Shaping a nanobody against a DUF3293 domain protein

The site on this DUF3293 domain-containing protein from Polynucleobacter poses a mixed chemical problem. Aromatic and aliphatic side chains on its strands lie beside charged helical residues and exposed backbone, so a binder must cover nonpolar surface without stranding the polar groups around it. All structures and binding effects described here were computed, and none was measured.

Target sequence: MNFQRIYQKAHYSVLVPSVSGQDIELGFRIDESNQQIEELLTKHQRSTACFITASNPNGQRIDEQKNEARMKELETFIQEKQLPYYFGQGGDPKGAWIEKSLLVVGIELGDADQLARHFEQNAIVWLQRGLAPALRWYI

Starting nanobody sequence: QVQLQESGGGLVQAGGSLRLSCAASGSISSLYIMTWYRQAPGKQREWVATMFGAVTTDYASSVEGRFTLSRDNAKNTVYLQMNSLKPEDTAVYYCNLLTWSGSYWGQGTQVTVSS

Backbone model:
Amino acid sequence: MNFQRIYQKAHYSVLVPSVSGQDIELGFRIDESNQQIEELLTKHQRSTACFITASNPNGQRIDEQKNEARMKELETFIQEKQLPYYFGQGGDPKGAWIEKSLLVVGIELGDADQLARHFEQNAIVWLQRGLAPALRWYI
Amino acid sequence: QVQLQESGGGLVQAGGSLRLSCAASGSISSLYIMTWYRQAPGKQREWVATMFGAVTTDYASSVEGRFTLSRDNAKNTVYLQMNSLKPEDTAVYYCNLLTWSGSYWGQGTQVTVSS
């Protein structure tokens, strides 16, 4: 399976609460600059974020109950680090697959790497102020 | 389906305190994000404070140091403690709950601060 091609073409999004009363779906793509991401980082006075899931280790689907347990473990880590987060998803542009994810704002790169390896993820999306979203690989 | 109920609003003199509650009813699982907004007559709704999970909080600069979020996990309730209230804090206060399944809004509670 060519994960580089799959992840490069995926659509990533997060839900951001809005004063208008409608949540904003903040969509982003790998290697495409995104002003809404810049604004979100600025709002939190942070320069980095990671978009990560604990689901489907090694890029292999597992049953949903196991994925829920893995996501709950990830949520516990994020709360322990006291970092802002947003609910998100990554998926096929045509809807063939969708994977729950979290955008974790202000996480240190070393912690993001540790989480990715712990949850056996092939890659995360790494966000930095001034740079387009980038894949960071562990395989 | 989730329903939100704000409470704790009222009339208070400047310098006083109020505690707002936002209680969620219905079946909600796991992680959620609770946000308070407010809207004064003739003004745009503005962000007040957000609670990310049980401990992480973020405040608008106009309320930081005066307002404090807290949470009662057993009651699925988030509190906004408002101290040192000013007439400019007069508004309808709304809570928003964001979950994996989407967002929900309360109907609001009126806070009036007299000089």

Numbering is sequential along each chain rather than by an antibody scheme. Mutations were always in the binder, and each trial was built on and compared with the best design so far.

1. Thr35→Phe + Thr99→Phe + Gly102→Tyr replaced threonines that grazed target Pro17 and Phe87, respectively, and a glycine without steady contact. The variant ranked far worse. Phe99 packed against target Leu15 and Phe87, but the pose shifted and binder Trp100 lost its hydrogen bond to target Glu75. The added bulk may have unseated the binder.

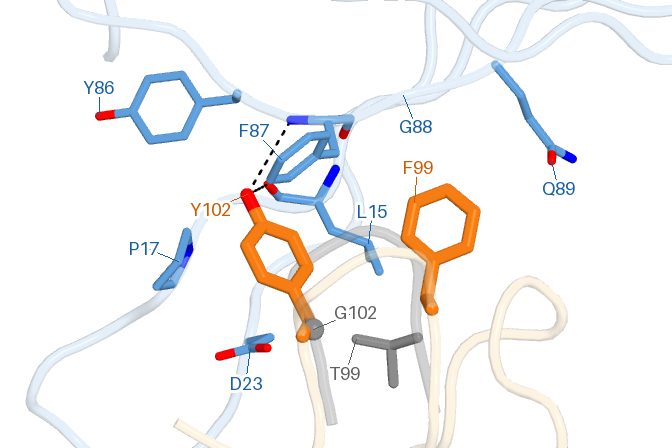
Thr99→Phe and Gly102→Tyr near target Leu15 and Phe87, with the old binder laid onto the new pose (old side chains gray, new orange, target residues blue). In every panel, a dashed line is a polar contact in that particular model; a bond that most other predictions lack is treated as absent in the text.

2. Trp100→Phe changed a CDR3 residue that lay against target Met71, Phe87, Lys100, Ser101 and Leu102 and hydrogen-bonded to Glu75. It was predicted to strengthen binding and was carried forward. Phenylalanine kept all these neighbors, now simply packing against Glu75, while binder Leu31 gained a backbone hydrogen bond to Glu75 and contact with Ile78. The smaller ring probably let CDR1 settle closer.

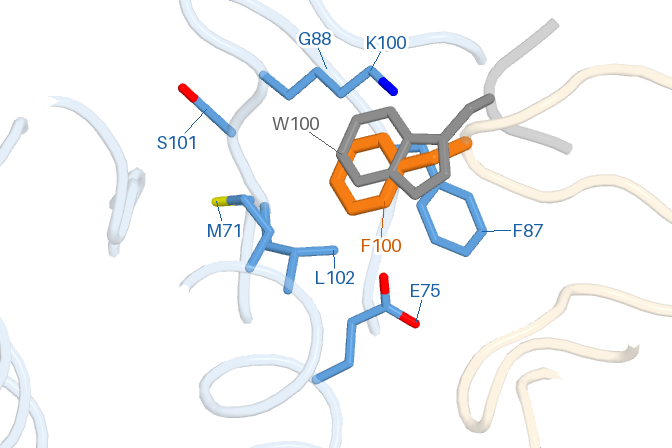
Trp100→Phe among target Met71, Glu75, Phe87 and Leu102.

3. Thr56→Val + Leu98→Arg altered a CDR2 contact with target Pro84 and a CDR3 contact with Leu15 and Phe87. The calculation favored the pair, which was retained. Val56 reached target Gln82 and Leu83 as well as Pro84, and Arg98 formed a salt bridge with Asp23 while still touching Phe87. Either better nonpolar coverage or charge pairing could explain the gain, which came despite losing Leu31's backbone bond.

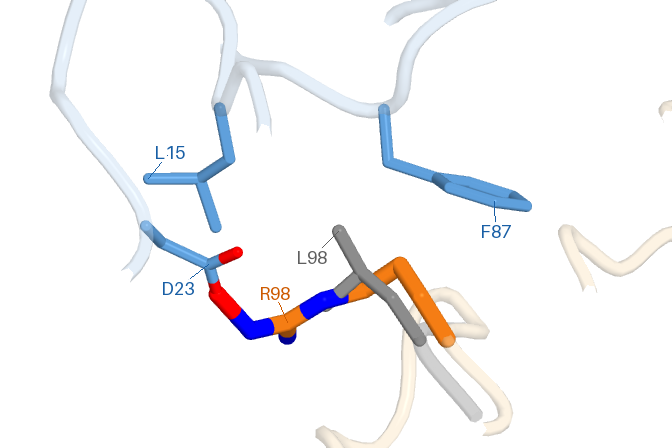
Leu98→Arg beside target Leu15, Asp23 and Phe87.

4. Leu31→Gly + Phe52→Tyr + Phe100→Ile changed three hydrophobic contacts. Leu31 had touched target Glu75, Ile78, Gln79, Tyr85, Phe87 and Leu102; Phe52, target His44 and residues 84–86; and Phe100, the patch around Met71. The predicted effect was strongly negative. Gly31 barely reached the target, Ile100 packed only against Phe87 and Lys100, and binder residues 32 and 53 lost their backbone bonds to Tyr85. New hydrogen bonds from Tyr52 and Ile100 apparently could not compensate.

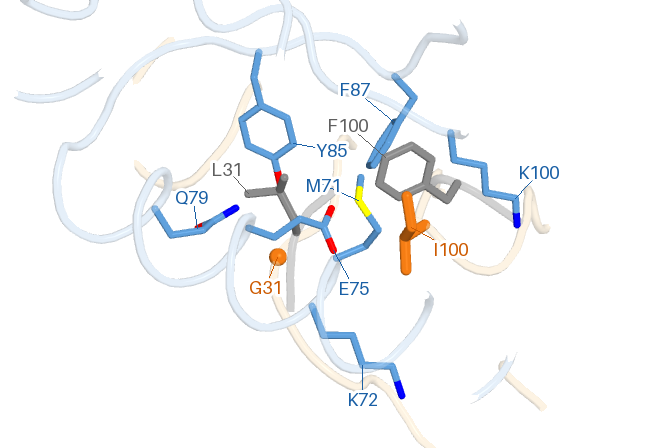
Phe100→Ile and Leu31→Gly near target Met71, Glu75, Tyr85 and Phe87.

5. Ser30→Gly + Ala54→Gly + Thr99→Ser trimmed peripheral residues: Ser30 brushed target Glu75, Thr76 and Gln79, Ala54 had no steady partner, and Thr99 grazed Phe87. The ranking was essentially unchanged, and the set was not kept. The new residues remained peripheral, and added backbone bonds from binder Leu31 to Glu75 and Gly53 to Gln79 brought no net benefit.

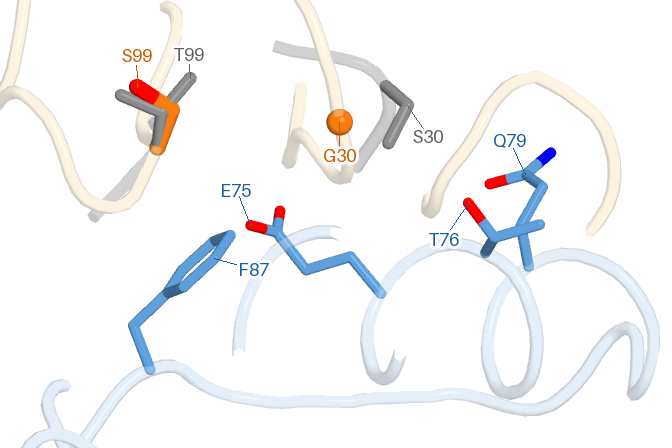
Ser30→Gly and Thr99→Ser near target Glu75, Gln79 and Phe87.

6. Ser29→Gly + Gly53→Arg replaced residues hydrogen-bonded to target Glu75 and, through backbone, Tyr85. This was predicted to weaken binding greatly. Gly29 made no steady contact, and Arg53 kept the backbone bond without finding a side-chain partner. The lost Glu75 bond or crowding at position 53 may have been responsible.

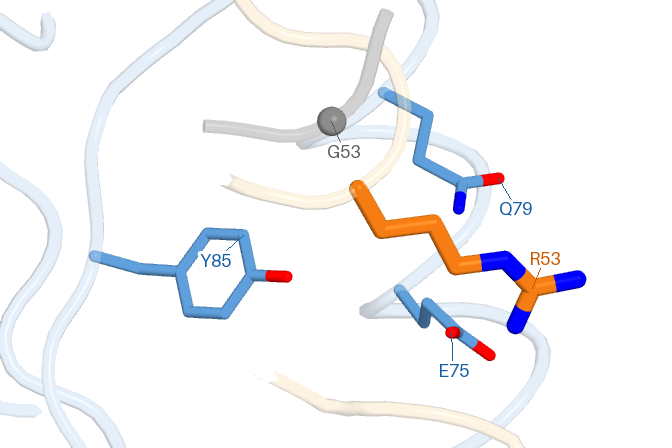
Gly53→Arg near target Glu75, Gln79 and Tyr85.

7. Leu31→Arg + Gly53→Asn placed polar side chains at two positions that contacted target Tyr85, by packing and by backbone bonding, respectively. The calculation strongly disfavored them. Arg31 formed a salt bridge with target Glu68 but left the hydrophobic patch, and Asn53 bonded to the Leu83 backbone instead of Tyr85. Binder Tyr32 also lost its Tyr85 bond, suggesting that the new polar contacts were poor replacements.

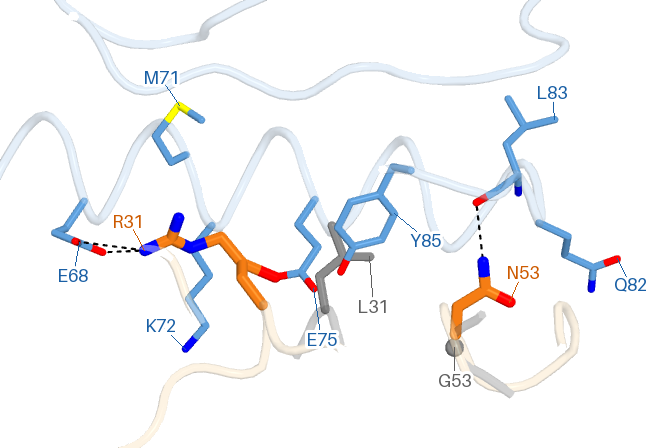
Leu31→Arg and Gly53→Asn near target Glu68, Glu75, Leu83 and Tyr85.

8. Ile33→Thr + Arg98→Leu + Phe100→Trp changed three residues touching target Phe87; Ile33 also covered Tyr85 and Tyr86, and Arg98 paired with Asp23. The variant ranked far worse and could not be placed reliably. Since Leu98 and Trp100 had coexisted in the starting interface, the polar Thr33 was a plausible, though unproven, cause.

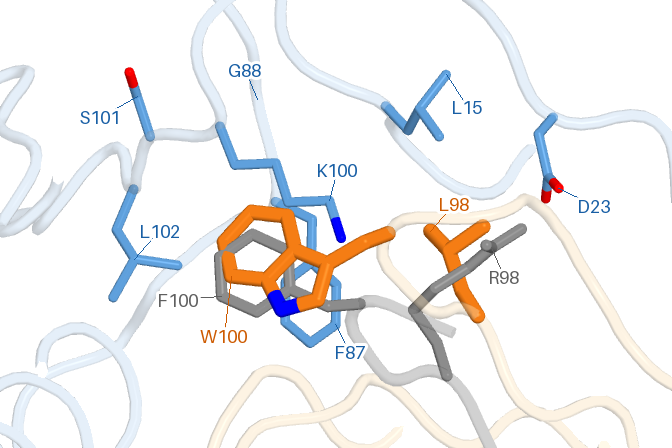
Phe100→Trp and Arg98→Leu near target Asp23, Phe87 and Leu102.

9. Tyr32→His changed a CDR1 residue that held target Tyr85 through its backbone. The mutation was predicted to be damaging. His32 kept that bond, hydrogen-bonded to Glu75 and touched Phe87, but binder Leu31 lost contact with Glu75, Ile78 and Gln79. In this setting, histidine seemed to engage the helix at its neighbor's expense.

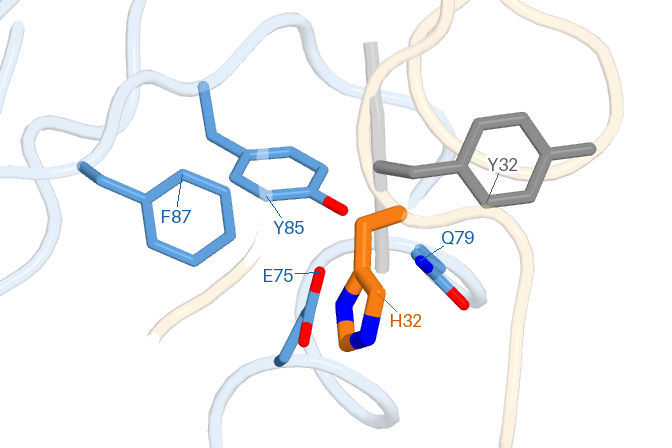
Tyr32→His near target Glu75, Tyr85 and Phe87.

10. Tyr32→Phe + Phe52→Ile + Gly53→Pro altered both residues with backbone bonds to target Tyr85, plus the ring against His44. The combination ranked worse. Phe32 kept its bond, whereas Pro53, lacking an amide hydrogen, only packed against Tyr85. Ile52 no longer reached His44, and binder Val56 lost Gln82 and Leu83, so a looser CDR2 was the likely cost.

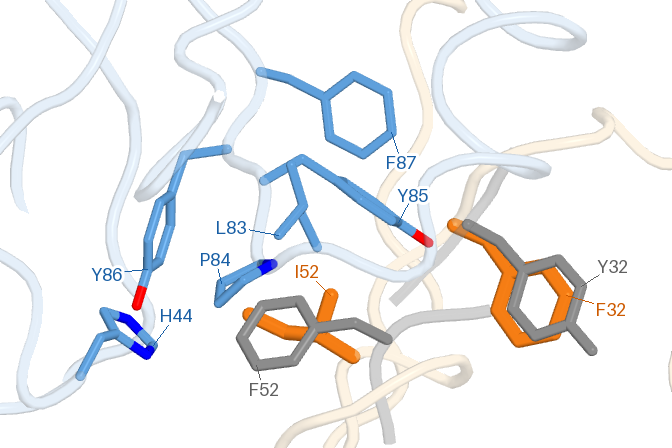
Phe52→Ile and Tyr32→Phe near target His44, Pro84, Tyr85 and Tyr86.

11. Ser30→Gly + Thr99→Leu replaced residues lightly touching the target's Glu75 helix and Phe87, respectively. The predicted effect was negative. Both positions stayed marginal, and binder Leu31 regained its backbone bond to Glu75. The contacts did not explain the decline.

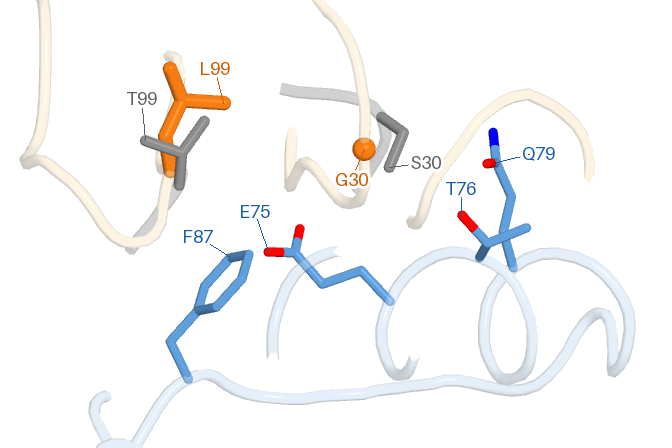
Ser30→Gly and Thr99→Leu near target Glu75, Gln79 and Phe87.

12. Ser30→Gly + Tyr32→His + Thr99→Ser changed the same marginal positions along with the CDR1 backbone link to target Tyr85. The set was predicted to be advantageous and became the best design so far. His32 now made only its backbone bond, while binder Leu31 kept its packing and bonded to Glu75. Because histidine alone had been unfavorable, the smaller residues may have allowed it to fit without displacing Leu31.

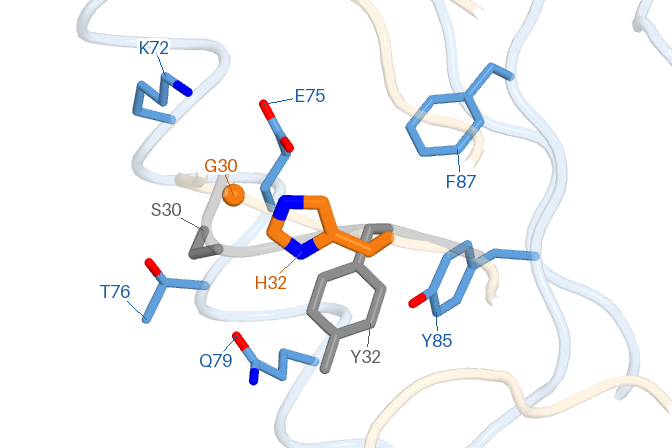
Tyr32→His and Ser30→Gly near target Glu75, Gln79 and Tyr85.

13. Ser99→Thr restored a methyl group to a residue that scarcely touched target Phe87. The calculation disfavored it. That contact stayed slight, but binder framework residues Tyr37, Arg45 and Trp47 lost interactions with target Val19 and Ser20. This isolated change supported serine here, perhaps through an indirect effect on how the binder sat.

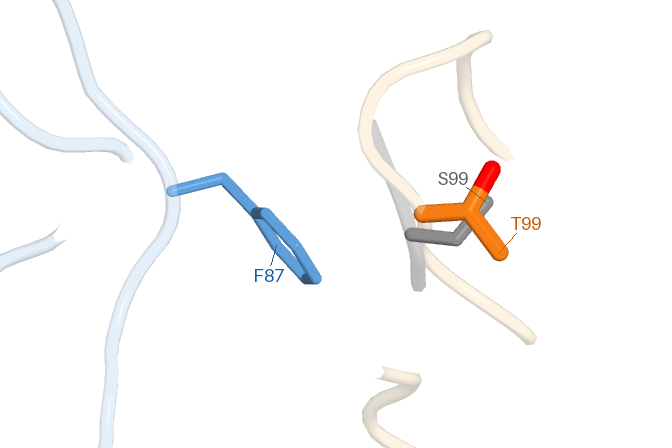
Ser99→Thr beside target Phe87.

14. Ser99→Met lengthened the same side chain at the edge of target Phe87. Binding was predicted to weaken sharply. The contacts were unchanged and offered no explanation, although the result agreed with a preference for a small residue.

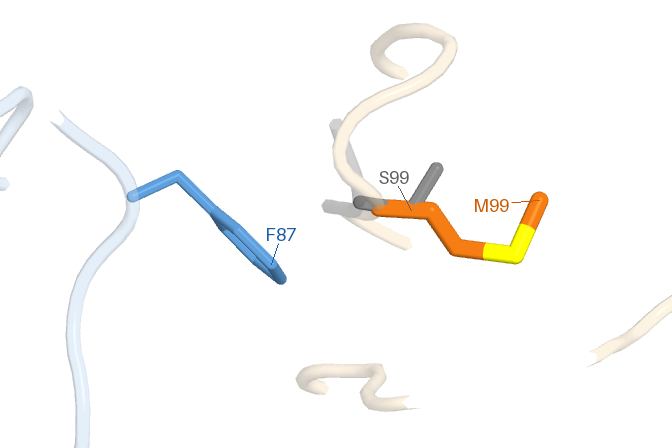
Ser99→Met beside target Phe87.

15. Leu31→Gly + Gly53→Ile + Ser99→Thr altered the leucine spanning target helix and strand, the glycine bonded to Tyr85, and the serine near Phe87. The variant ranked far worse, with no dependable binding geometry. Thr99 alone had been less harmful, so losing the leucine or crowding position 53 probably contributed.

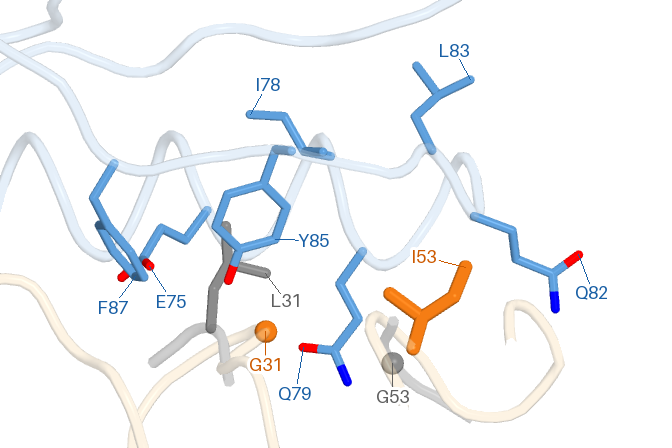
Leu31→Gly and Gly53→Ile near target Ile78, Gln79, Tyr85 and Phe87.

16. Gly30→Ser + His32→Tyr + Arg98→Leu restored starting residues at positions that grazed target Glu75, bonded to Tyr85 and paired with Asp23, respectively. The reversion was predicted to be damaging. Ser30 gained a backbone bond to Gln79, Tyr32 kept the Tyr85 bond, and Leu98 touched Leu15 and Phe87. The salt bridge disappeared, as did binder Leu31's bond to Glu75 and framework contacts with Ser20; any of these losses could have mattered.

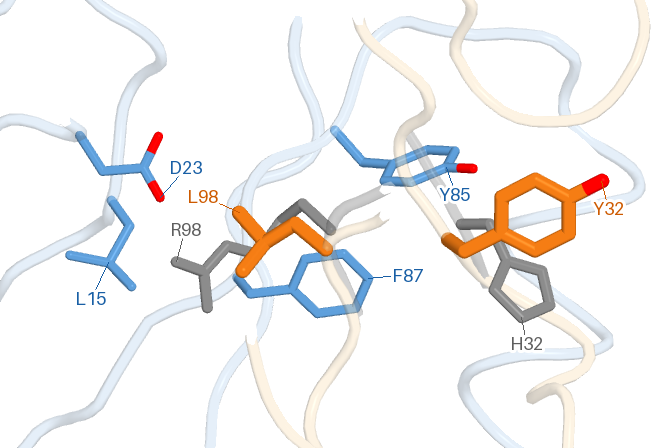
Arg98→Leu and His32→Tyr near target Leu15, Asp23, Tyr85 and Phe87.

17. His32→Gln + Ile33→Phe + Phe100→Asn changed the backbone partner of target Tyr85, the side chain over Tyr85 and Phe87, and the ring against Met71 and Leu102. The calculation strongly disfavored the set and gave no trustworthy pose. A polar amide at 100 and extra bulk at 33 plausibly both mismatched the hydrophobic patch.

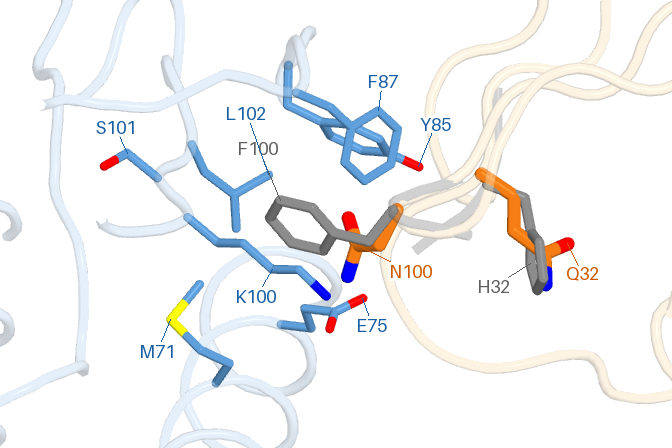
Phe100→Asn and His32→Gln near target Met71, Tyr85 and Phe87, with the variant laid onto the earlier design's pose.

The best design overall came from trial 12 and carried Ser30→Gly + Tyr32→His + Thr56→Val + Leu98→Arg + Thr99→Ser + Trp100→Phe. It ranked far better than the start, and its interface was predicted with confidence.

Final sequence: QVQLQESGGGLVQAGGSLRLSCAASGSISGLHIMTWYRQAPGKQREWVATMFGAVVTDYASSVEGRFTLSRDNAKNTVYLQMNSLKPEDTAVYYCNLRSFSGSYWGQGTQVTVSS

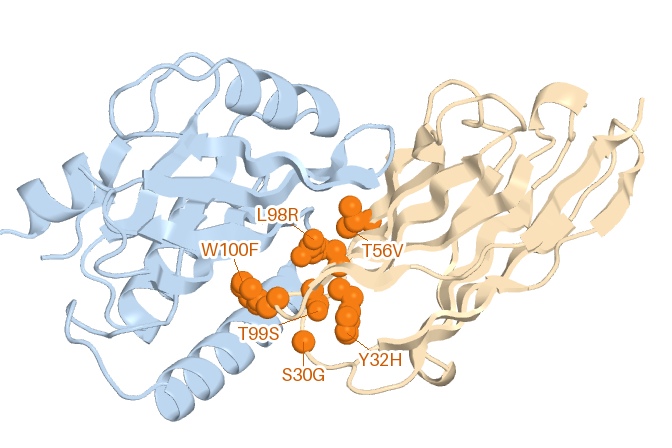
The final complex, with the target pale blue, the binder pale orange and side chains differing from the start as orange spheres.

The predictions favored covering the target's Tyr85–Phe87–Leu102 patch with binder Leu31, Ile33 and Phe100, with phenylalanine preferred to tryptophan. The backbones of binder residues 32 and 53 held target Tyr85, while aromatic Phe52 and nonpolar Val56 covered the Pro84 region. At the edges, binder Arg98 and Asp58 paired with target Asp23 and Lys43, and the framework held the Val19–Ser20 loop. Position 99 favored a small serine, and His32 was favored only alongside Gly30 and Ser99. The calculations argued against bulk at 99, against replacing Gly53, and against tiny or polar residues at 31, 33 and 100, although the last two warnings rested on combined mutations.